Biochemist: A phenylalanine sits on one strand of this target, a bacterial ABM domain-containing protein, and a nanobody meets it there.

The target is: MYGLIGRMLSVDGQRDALLDLLLEGTGEMPGCVSYIVARDPKDPNGIWITEVWETQAHHMASLKLPAVQTTIAKARPIIAGFAERFETEPVLRS

The starting nanobody is: DVQLQASGGGSVQAGGSLRLSCVASQNIIPNAETGWYRQVPGSQRERVALINVRRIKYAGSVEGRFTISRDNAKNSIYLQMNNLKPEDSAVYYCRADFFAPYWGQGTQVTVSS

A model of the two together, with the target as the first chain:
């Protein structure tokens, strides 16, 4: 299992539009066990993303999927930037 | 895939200066969280400096001596290292995080007494 917990910042006023793009583009990704996006209640531009993948290779391969590339291209103008991210080793309930 | 290429390492006497550069193969630097890390043989990599759209952070051992910056037009990040000490000798690596973490190849910095 390979995990990522990270923070993405939207351009002012664009957080919900960015959330919609992320949810549209990440619906079918091979090896994705969980992909959860959440509003940061303390930062109107903050989005927390919690990801669980079967392997790190599945995560890297997902970035090459046409749907994911399309989502990234649409999202880029409204992404202000990425905050520090944490790689994890998820332990899942059976 | 994103590739990072670090350069600017070398040998210098204590008190000297060096400037490291790191170029990304794709236009990610404006939005990425980026940083410089260093490693001596037998130790783990330690973060030296970090820059994102909200803040810049330095390790306590380099604060006031090192400056991280970026040039978005050149898709590059830099580390200006002033008043170098022998304990700054290490292999220096750049990192950029844009949907995934990416690492550059190392560049050696050697500071002699």
């Amino acid at each position: 299992m390979y995990g990522l917990i990270g923070r993405m910042l939207s351009v002012d006023g664009q957080r919900d539009a960015l959330l919609d793009l992320l949810l549209e583009g990440t619906g079918e990704m091979p090896g994705c066990v969980s992909y959860i996006v959440a509003r940061d209640p303390k930062d109107p531009n903050g989005i927390w993303i919690t990801e669980v993948w079967e392997t790190q290779a599945h995560h890297m391969a997902s970035l090459k999927l046409p749907a994911v590339q399309t989502t990234i291209a649409k999202a880029r103008p409204i992404i202000a930037g990425f905050a520090e991210r944490f790689e994890t080793e998820p332990v899942l309930r059976s | 895939d994103v590739q990072l290429q670090a350069s600017g390492g070398g040998s210098v006497q204590a008190g000297g200066s060096l400037r490291l550069s790191c170029v990304a193969s794709q236009n990610i630097i404006p939005n990425a969280e980026t940083g410089w890390y260093r490693q001596v043989p037998g130790s783990q990599r330690e973060r030296v400096a970090l820059i994102n759209v909200r803040r810049i952070k330095y390790a306590g051992s380099v604060e006031g001596r090192f400056t991280i910056s970026r040039d978005n037009a050149k898709n590059s990040i830099y580390l200006q290292m002033n008043n170098l000490k022998p304990e700054d000798s290490a292999v220096y690596y750049c990192r950029a995080d844009f949907f995934a973490p990416y690492w550059g190849q190392g560049t050696q910095v050697t500071v002699s007494s």

Structural biologist: That is target F82, numbering each chain sequentially rather than by an antibody scheme. All structures and shifts in binding here are computed, not measured. Changes are always in the binder, and the partners we name are target residues.

Biochemist: In CDR3, D97 forms a salt bridge with target R85, and F98 rests against R76 and F82. Tighter or looser after D to N at position 97 and F to L at position 98?

Structural biologist: Far looser, by prediction. N97 hydrogen-bonds to R85 without the charge pairing, and L98 keeps F82 but loses R76. Either loss could matter.

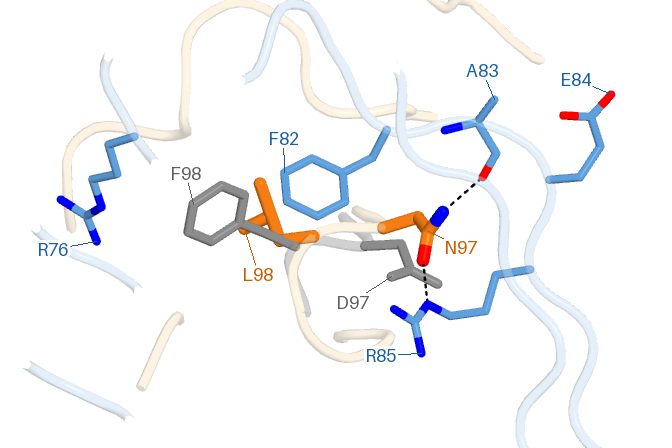
Binder D97 and F98 (gray) become N97 and L98 (orange) beside target R76, F82 and R85 (blue). In every panel, a dashed line is a polar contact in that particular model; the text goes by what most predictions agree on, which may be fewer bonds.

Biochemist: Binder P101 only grazes target Y2, R85 and E87. Is P to D at position 101, with F to Q at position 98, harmful or helpful?

Structural biologist: Very harmful, the prediction says. No reliable pose emerges, so contacts cannot explain it.

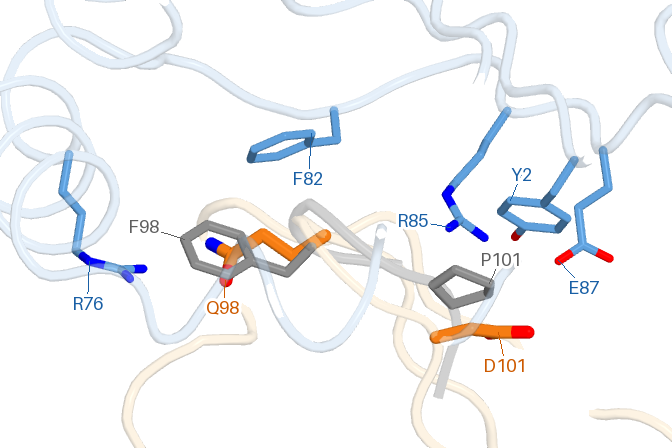
Binder Q98 and D101 replace F98 and P101 near target F82, R85 and E87.

Biochemist: Binder Y102 lies against target M60. Should Y to F at position 102 be avoided?

Structural biologist: Not necessarily; it is predicted to be neutral. F102 keeps that contact, so the hydroxyl seems dispensable.

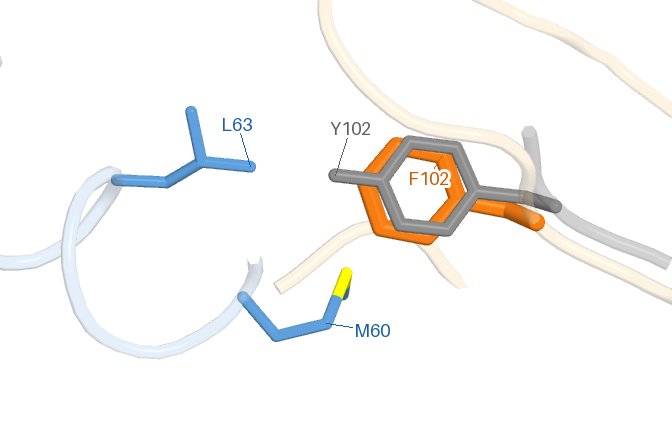
Binder F102 replaces Y102 near target M60 and L63.

Biochemist: Rate F to W at position 98 plus Y to I at position 102, the rings touching target R76, F82 and M60: helps, hurts or neutral?

Structural biologist: Hurts, as modelled. W98 keeps F82 but not R76, and I102 finds no steady partner. Reduced packing probably accounts for it.

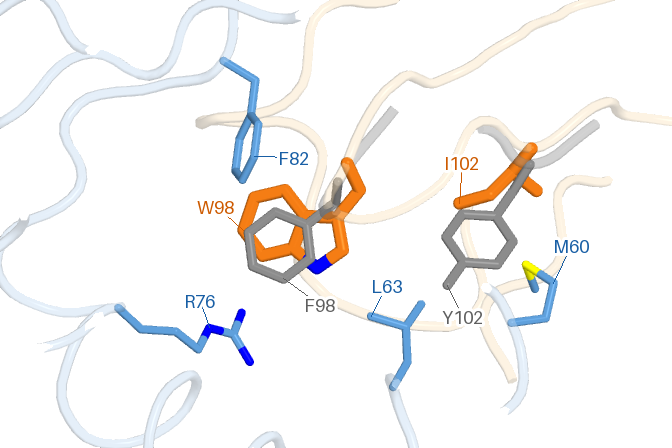
Binder W98 and I102 replace F98 and Y102 near target M60, R76 and F82.

Biochemist: Would D to W at position 97, removing the salt bridge to target R85, bind weaker or stronger?

Structural biologist: Probably neither; the predictions are roughly equal. W97 spreads across L4, R85, F86 and E87, perhaps making up for the lost charge.

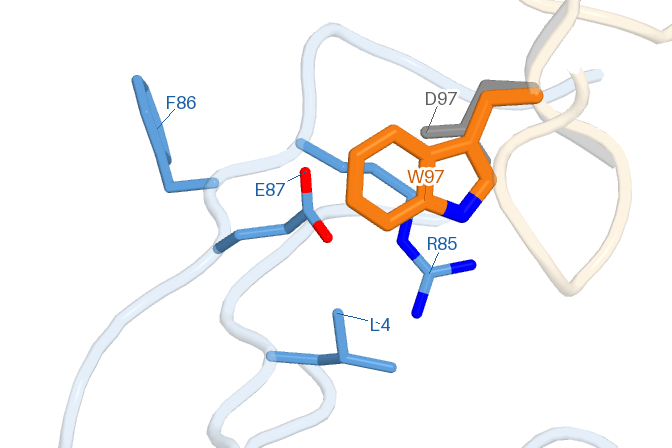
Binder W97 replaces D97 near target L4, R85, F86 and E87.

Biochemist: In CDR1, N31 hydrogen-bonds to target R76 and the backbone of I79, A80 and F82, while E33 touches A83. Tighter or looser after N to I at position 31 and E to D at position 33?

Structural biologist: Predicted tighter, making this the current lead. I31 keeps the backbone bond to F82 and nestles against R76, A80 and G81. D33 touches F82 and A83 and bonds to the E84 backbone. Both may fit the surface more closely.

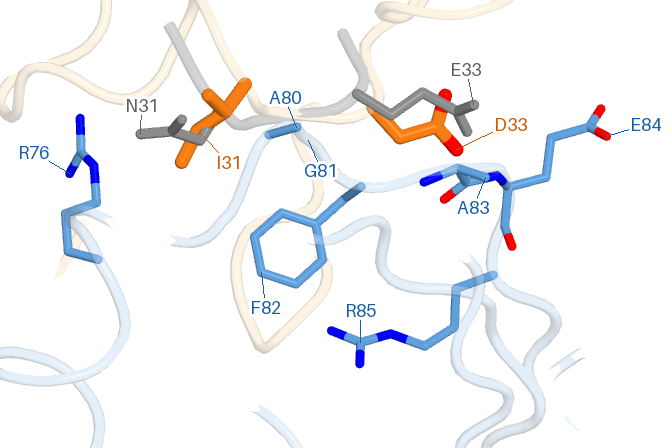
Binder I31 and D33 replace N31 and E33 near target R76, A80, F82 and E84.

Biochemist: In CDR2, V53 touches target G81 and R55 pairs with E84. Are V to I at position 53 and R to E at position 55 harmful or helpful?

Structural biologist: Helpful in the model, and both join the current lead. I53 extends to L9 and A80, while E55 sits near the like-charged E84. Added packing might outweigh that repulsion, but the effects aren't separated.

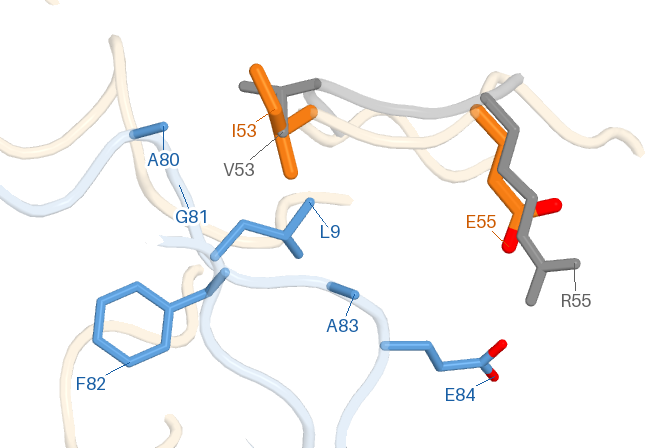
Binder I53 and E55 replace V53 and R55 near target L9, A80 and E84.

Biochemist: Binder F99 sits among target M8, I72, I79 and F82. Should F to H at position 99 be avoided?

Structural biologist: Yes, predicted binding drops sharply. H99 loses M8 and I79. This greasy pocket likely suits a large nonpolar ring.

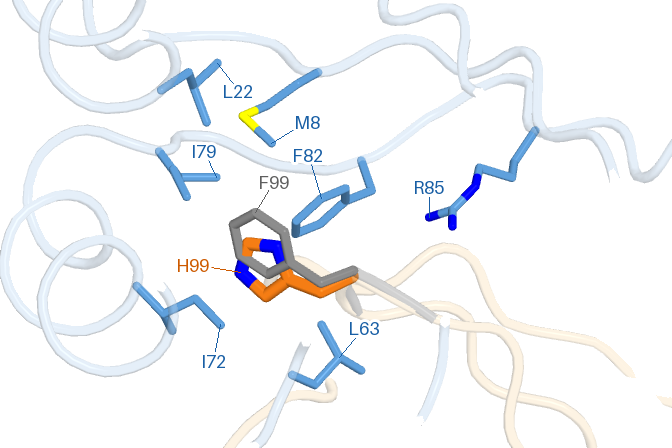
Binder H99 replaces F99 near target M8, I72, I79 and F82.

Biochemist: Binder L50 brushes target E84, and N52 touches A83. How do you rate L to E at position 50 with N to V at position 52?

Structural biologist: It hurts predicted binding. V52 keeps A83, but E50 has no stable contact, and binder R47 loses its salt bridge to E84. Another acid near E84 may be unwelcome.

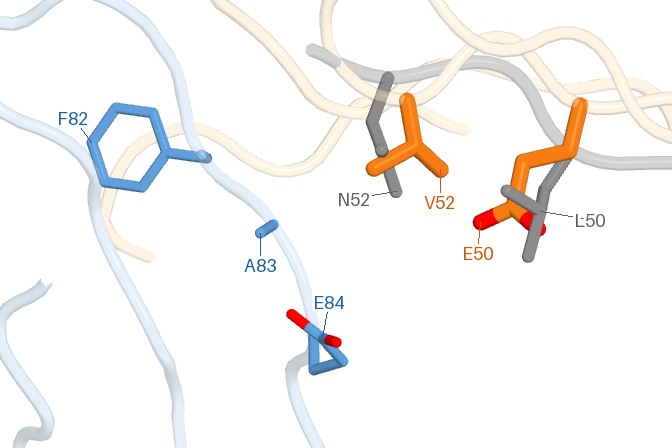
Binder E50 and V52 replace L50 and N52 near target A83 and E84.

Biochemist: Binder D33 and N52 both touch target A83. Weaker or stronger than the current lead with D to R at position 33 and N to D at position 52?

Structural biologist: About equal, by prediction. R33 lies against A83 and E84, and D52 hardly makes contact. Binder R95 gains a salt bridge to E87 as binder R47 loses its own, perhaps an even trade.

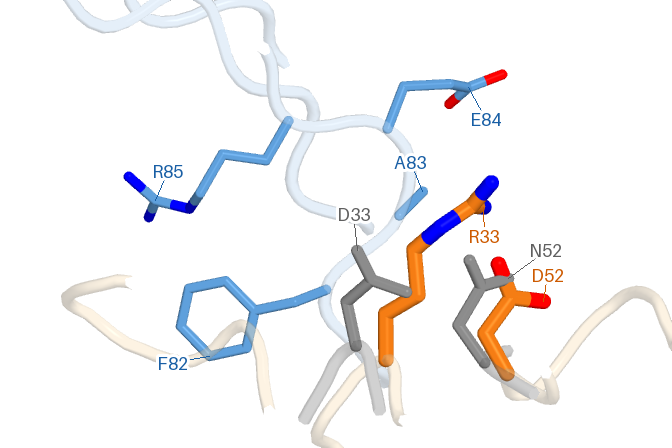
Binder R33 and D52 replace D33 and N52 near target A83 and E84.

Biochemist: Binder I31 covers target R76 and I79 through G81; F98 touches I72, R76 and F82. Tighter or looser after I to V at position 31 and F to I at position 98?

Structural biologist: Looser, as computed. V31 packs only against G81, and I98 only against F82. The smaller side chains seem to leave the surface underfilled.

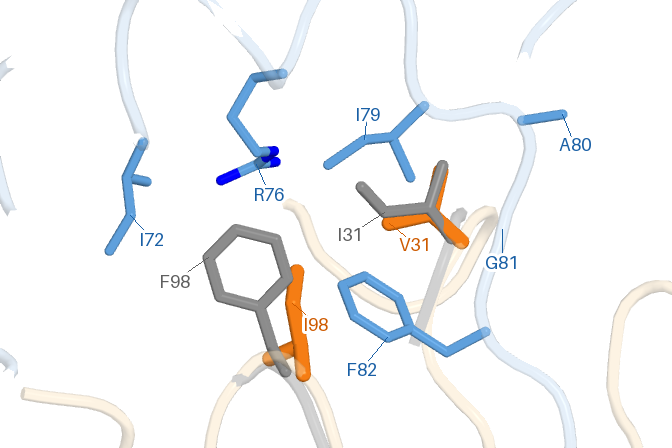
Binder V31 and I98 replace I31 and F98 near target R76, G81 and F82.

Biochemist: Binder I53 touches target L9, A80 and G81, and A100 touches M60. Are I to V at position 53 and A to G at position 100 harmful or helpful?

Structural biologist: Neither, the model suggests. V53 keeps only G81, and G100 makes little contact, but binder P101 takes over M60. That may compensate, though it casts doubt on how much I53 contributes.

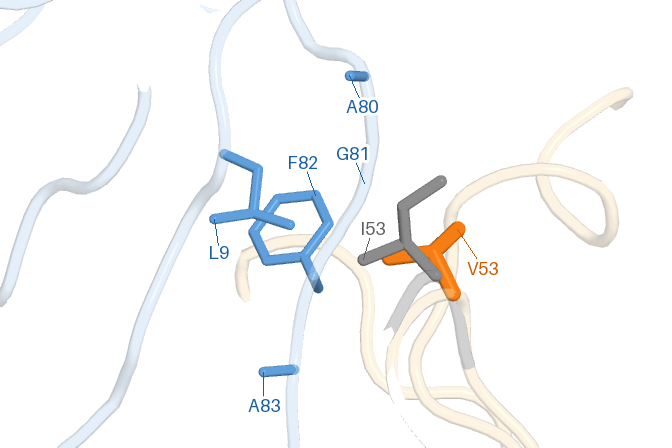
Binder V53 replaces I53 near target L9, A80 and G81.

Biochemist: Should we avoid D to T at position 97 with F to I at position 99, altering the R85 salt bridge and the pocket ring together?

Structural biologist: Yes, expected binding falls steeply. T97 merely touches target R85, and I99 reaches L63, I72 and F82 but misses M8 and I79. Being nonpolar may not suffice there.

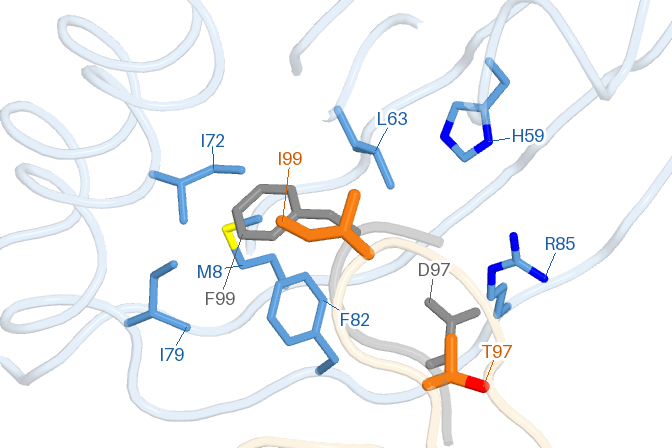
Binder T97 and I99 replace D97 and F99 near target I72, F82 and R85.

Biochemist: Back beside target E84 and A83, rate L to Y at position 50 plus N to E at position 52.

Structural biologist: It hurts badly in the prediction. Neither new residue holds a contact. Bulk or charge may disturb the fit, but the contacts hardly explain so large a drop.

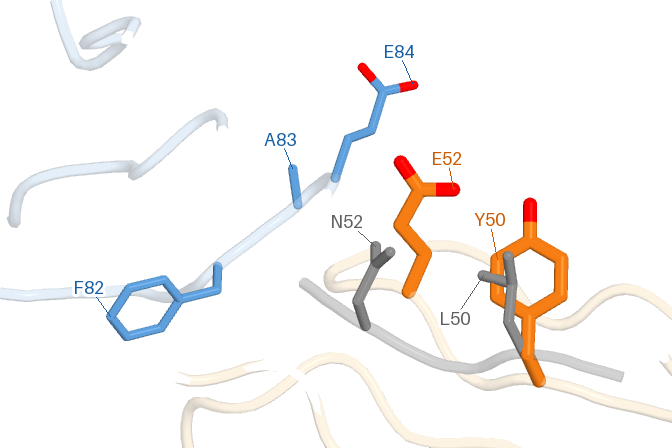
Binder Y50 and E52 replace L50 and N52 near target A83 and E84.

Biochemist: Binder I31 and F98 both lean on target R76. Would I to N at position 31 with F to D at position 98 bind weaker or stronger?

Structural biologist: Weaker, the model expects. N31 bonds to the A80 backbone, and D98 forms a salt bridge with R76. Those polar gains apparently don't repay the lost packing.

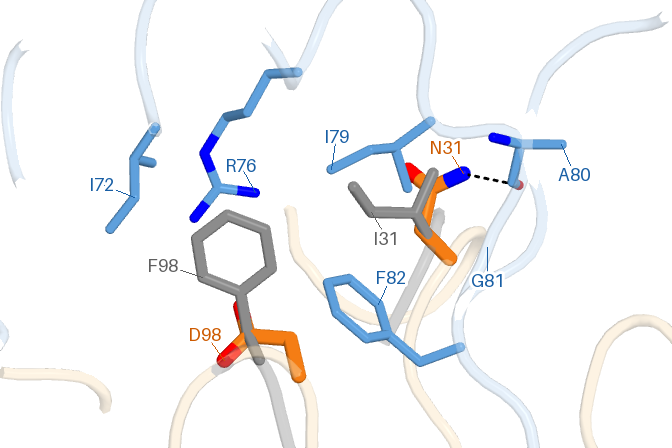
Binder N31 and D98 replace I31 and F98 near target R76, A80 and F82.

Biochemist: Tighter or looser after F to D at position 99, in the pocket by target I72, I79 and F82?

Structural biologist: Predicted looser. D99 packs only against L63, though its backbone still bonds to R85. Like the other replacements, it probably fills the pocket poorly.

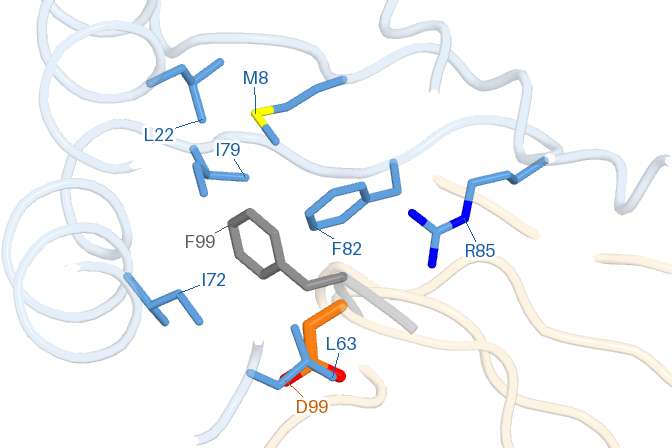
Binder D99 replaces F99 near target L63, I72, F82 and R85.

Biochemist: Binder D33 rests on target F82 and A83. Is D to N at position 33 harmful or helpful?

Structural biologist: Helpful, by prediction, and it enters the current lead. N33 lies against A83 and E84, while binder R95 gains bonds to E87 and the R85 backbone. Shedding a negative charge beside E84 plausibly helps, although binder I31 loses some packing.

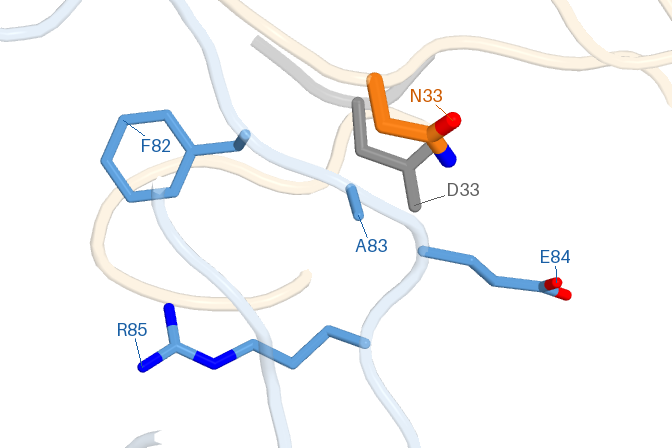
Binder N33 replaces D33 near target F82, A83 and E84.

Biochemist: Binder I31 now packs against target A80, and N33 against A83 and E84. Should I to M at position 31 with N to L at position 33 be avoided?

Structural biologist: Yes, computed binding drops. M31 shifts to I79 and L33 adds F82, but binder R47 and D97 lose E84. Leucine may suit that charged neighbourhood poorly.

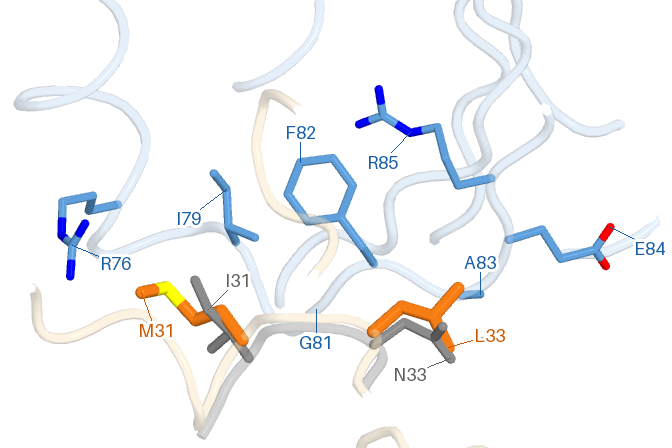
Binder M31 and L33 replace I31 and N33 near target I79, F82 and E84.

Biochemist: Binder D97 now touches target E84 and R85 and bonds to the R85 backbone. Rate D to A at position 97.

Structural biologist: It hurts predicted binding greatly. A97 scarcely reaches R85, and binder N33 and R47 lose E84. Since tryptophan is tolerated earlier, the problem is probably lost contact more than lost charge.

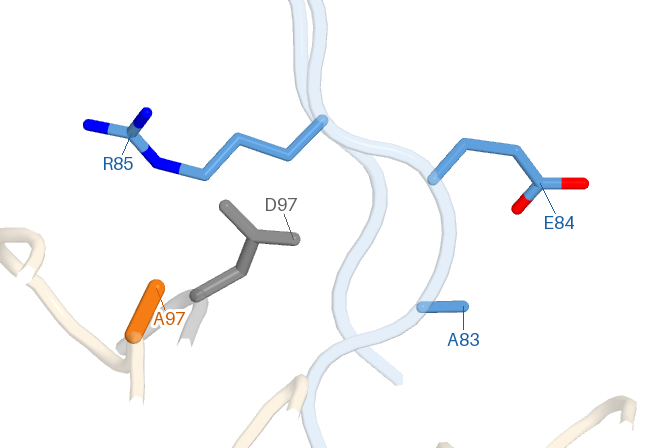
Binder A97 replaces D97 near target A83, E84 and R85.

Biochemist: Which design comes out best?

Structural biologist: The one carrying I31, N33, I53 and E55, with a confidently modelled interface and predicted binding far better than the start.

Its sequence is: DVQLQASGGGSVQAGGSLRLSCVASQNIIPIANTGWYRQVPGSQRERVALINIREIKYAGSVEGRFTISRDNAKNSIYLQMNNLKPEDSAVYYCRADFFAPYWGQGTQVTVSS

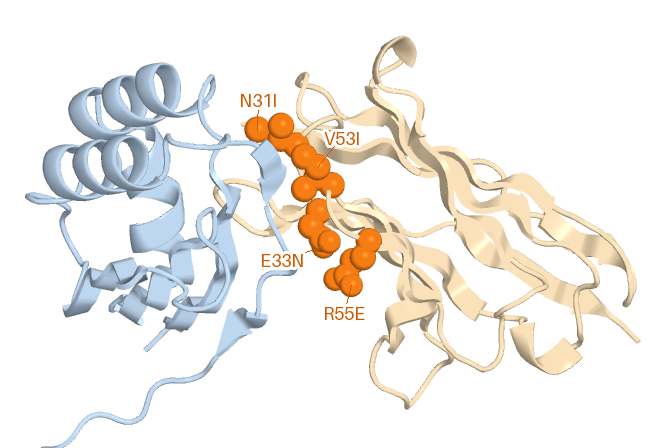
The final complex shows the target in pale blue, the binder in pale orange and the changed side chains as orange spheres.

Biochemist: So what does this target want?

Structural biologist: The predictions favor phenylalanine at binder position 99, in the pocket of target I72, I79 and F82. They also favor F98 against R76 and F82, though it is never changed alone. Position 97 needs to engage R85, through aspartate or a broad ring, and 102 suits an aromatic on M60.

Along target A80 to E84, they favor neutral, polar N33 and, less certainly, isoleucines at 31 and 53, with binder R47 and R95 pairing with target E84 and E87. They argue against small or polar residues at 99, alanine at 97, and replacing L50 and N52 together.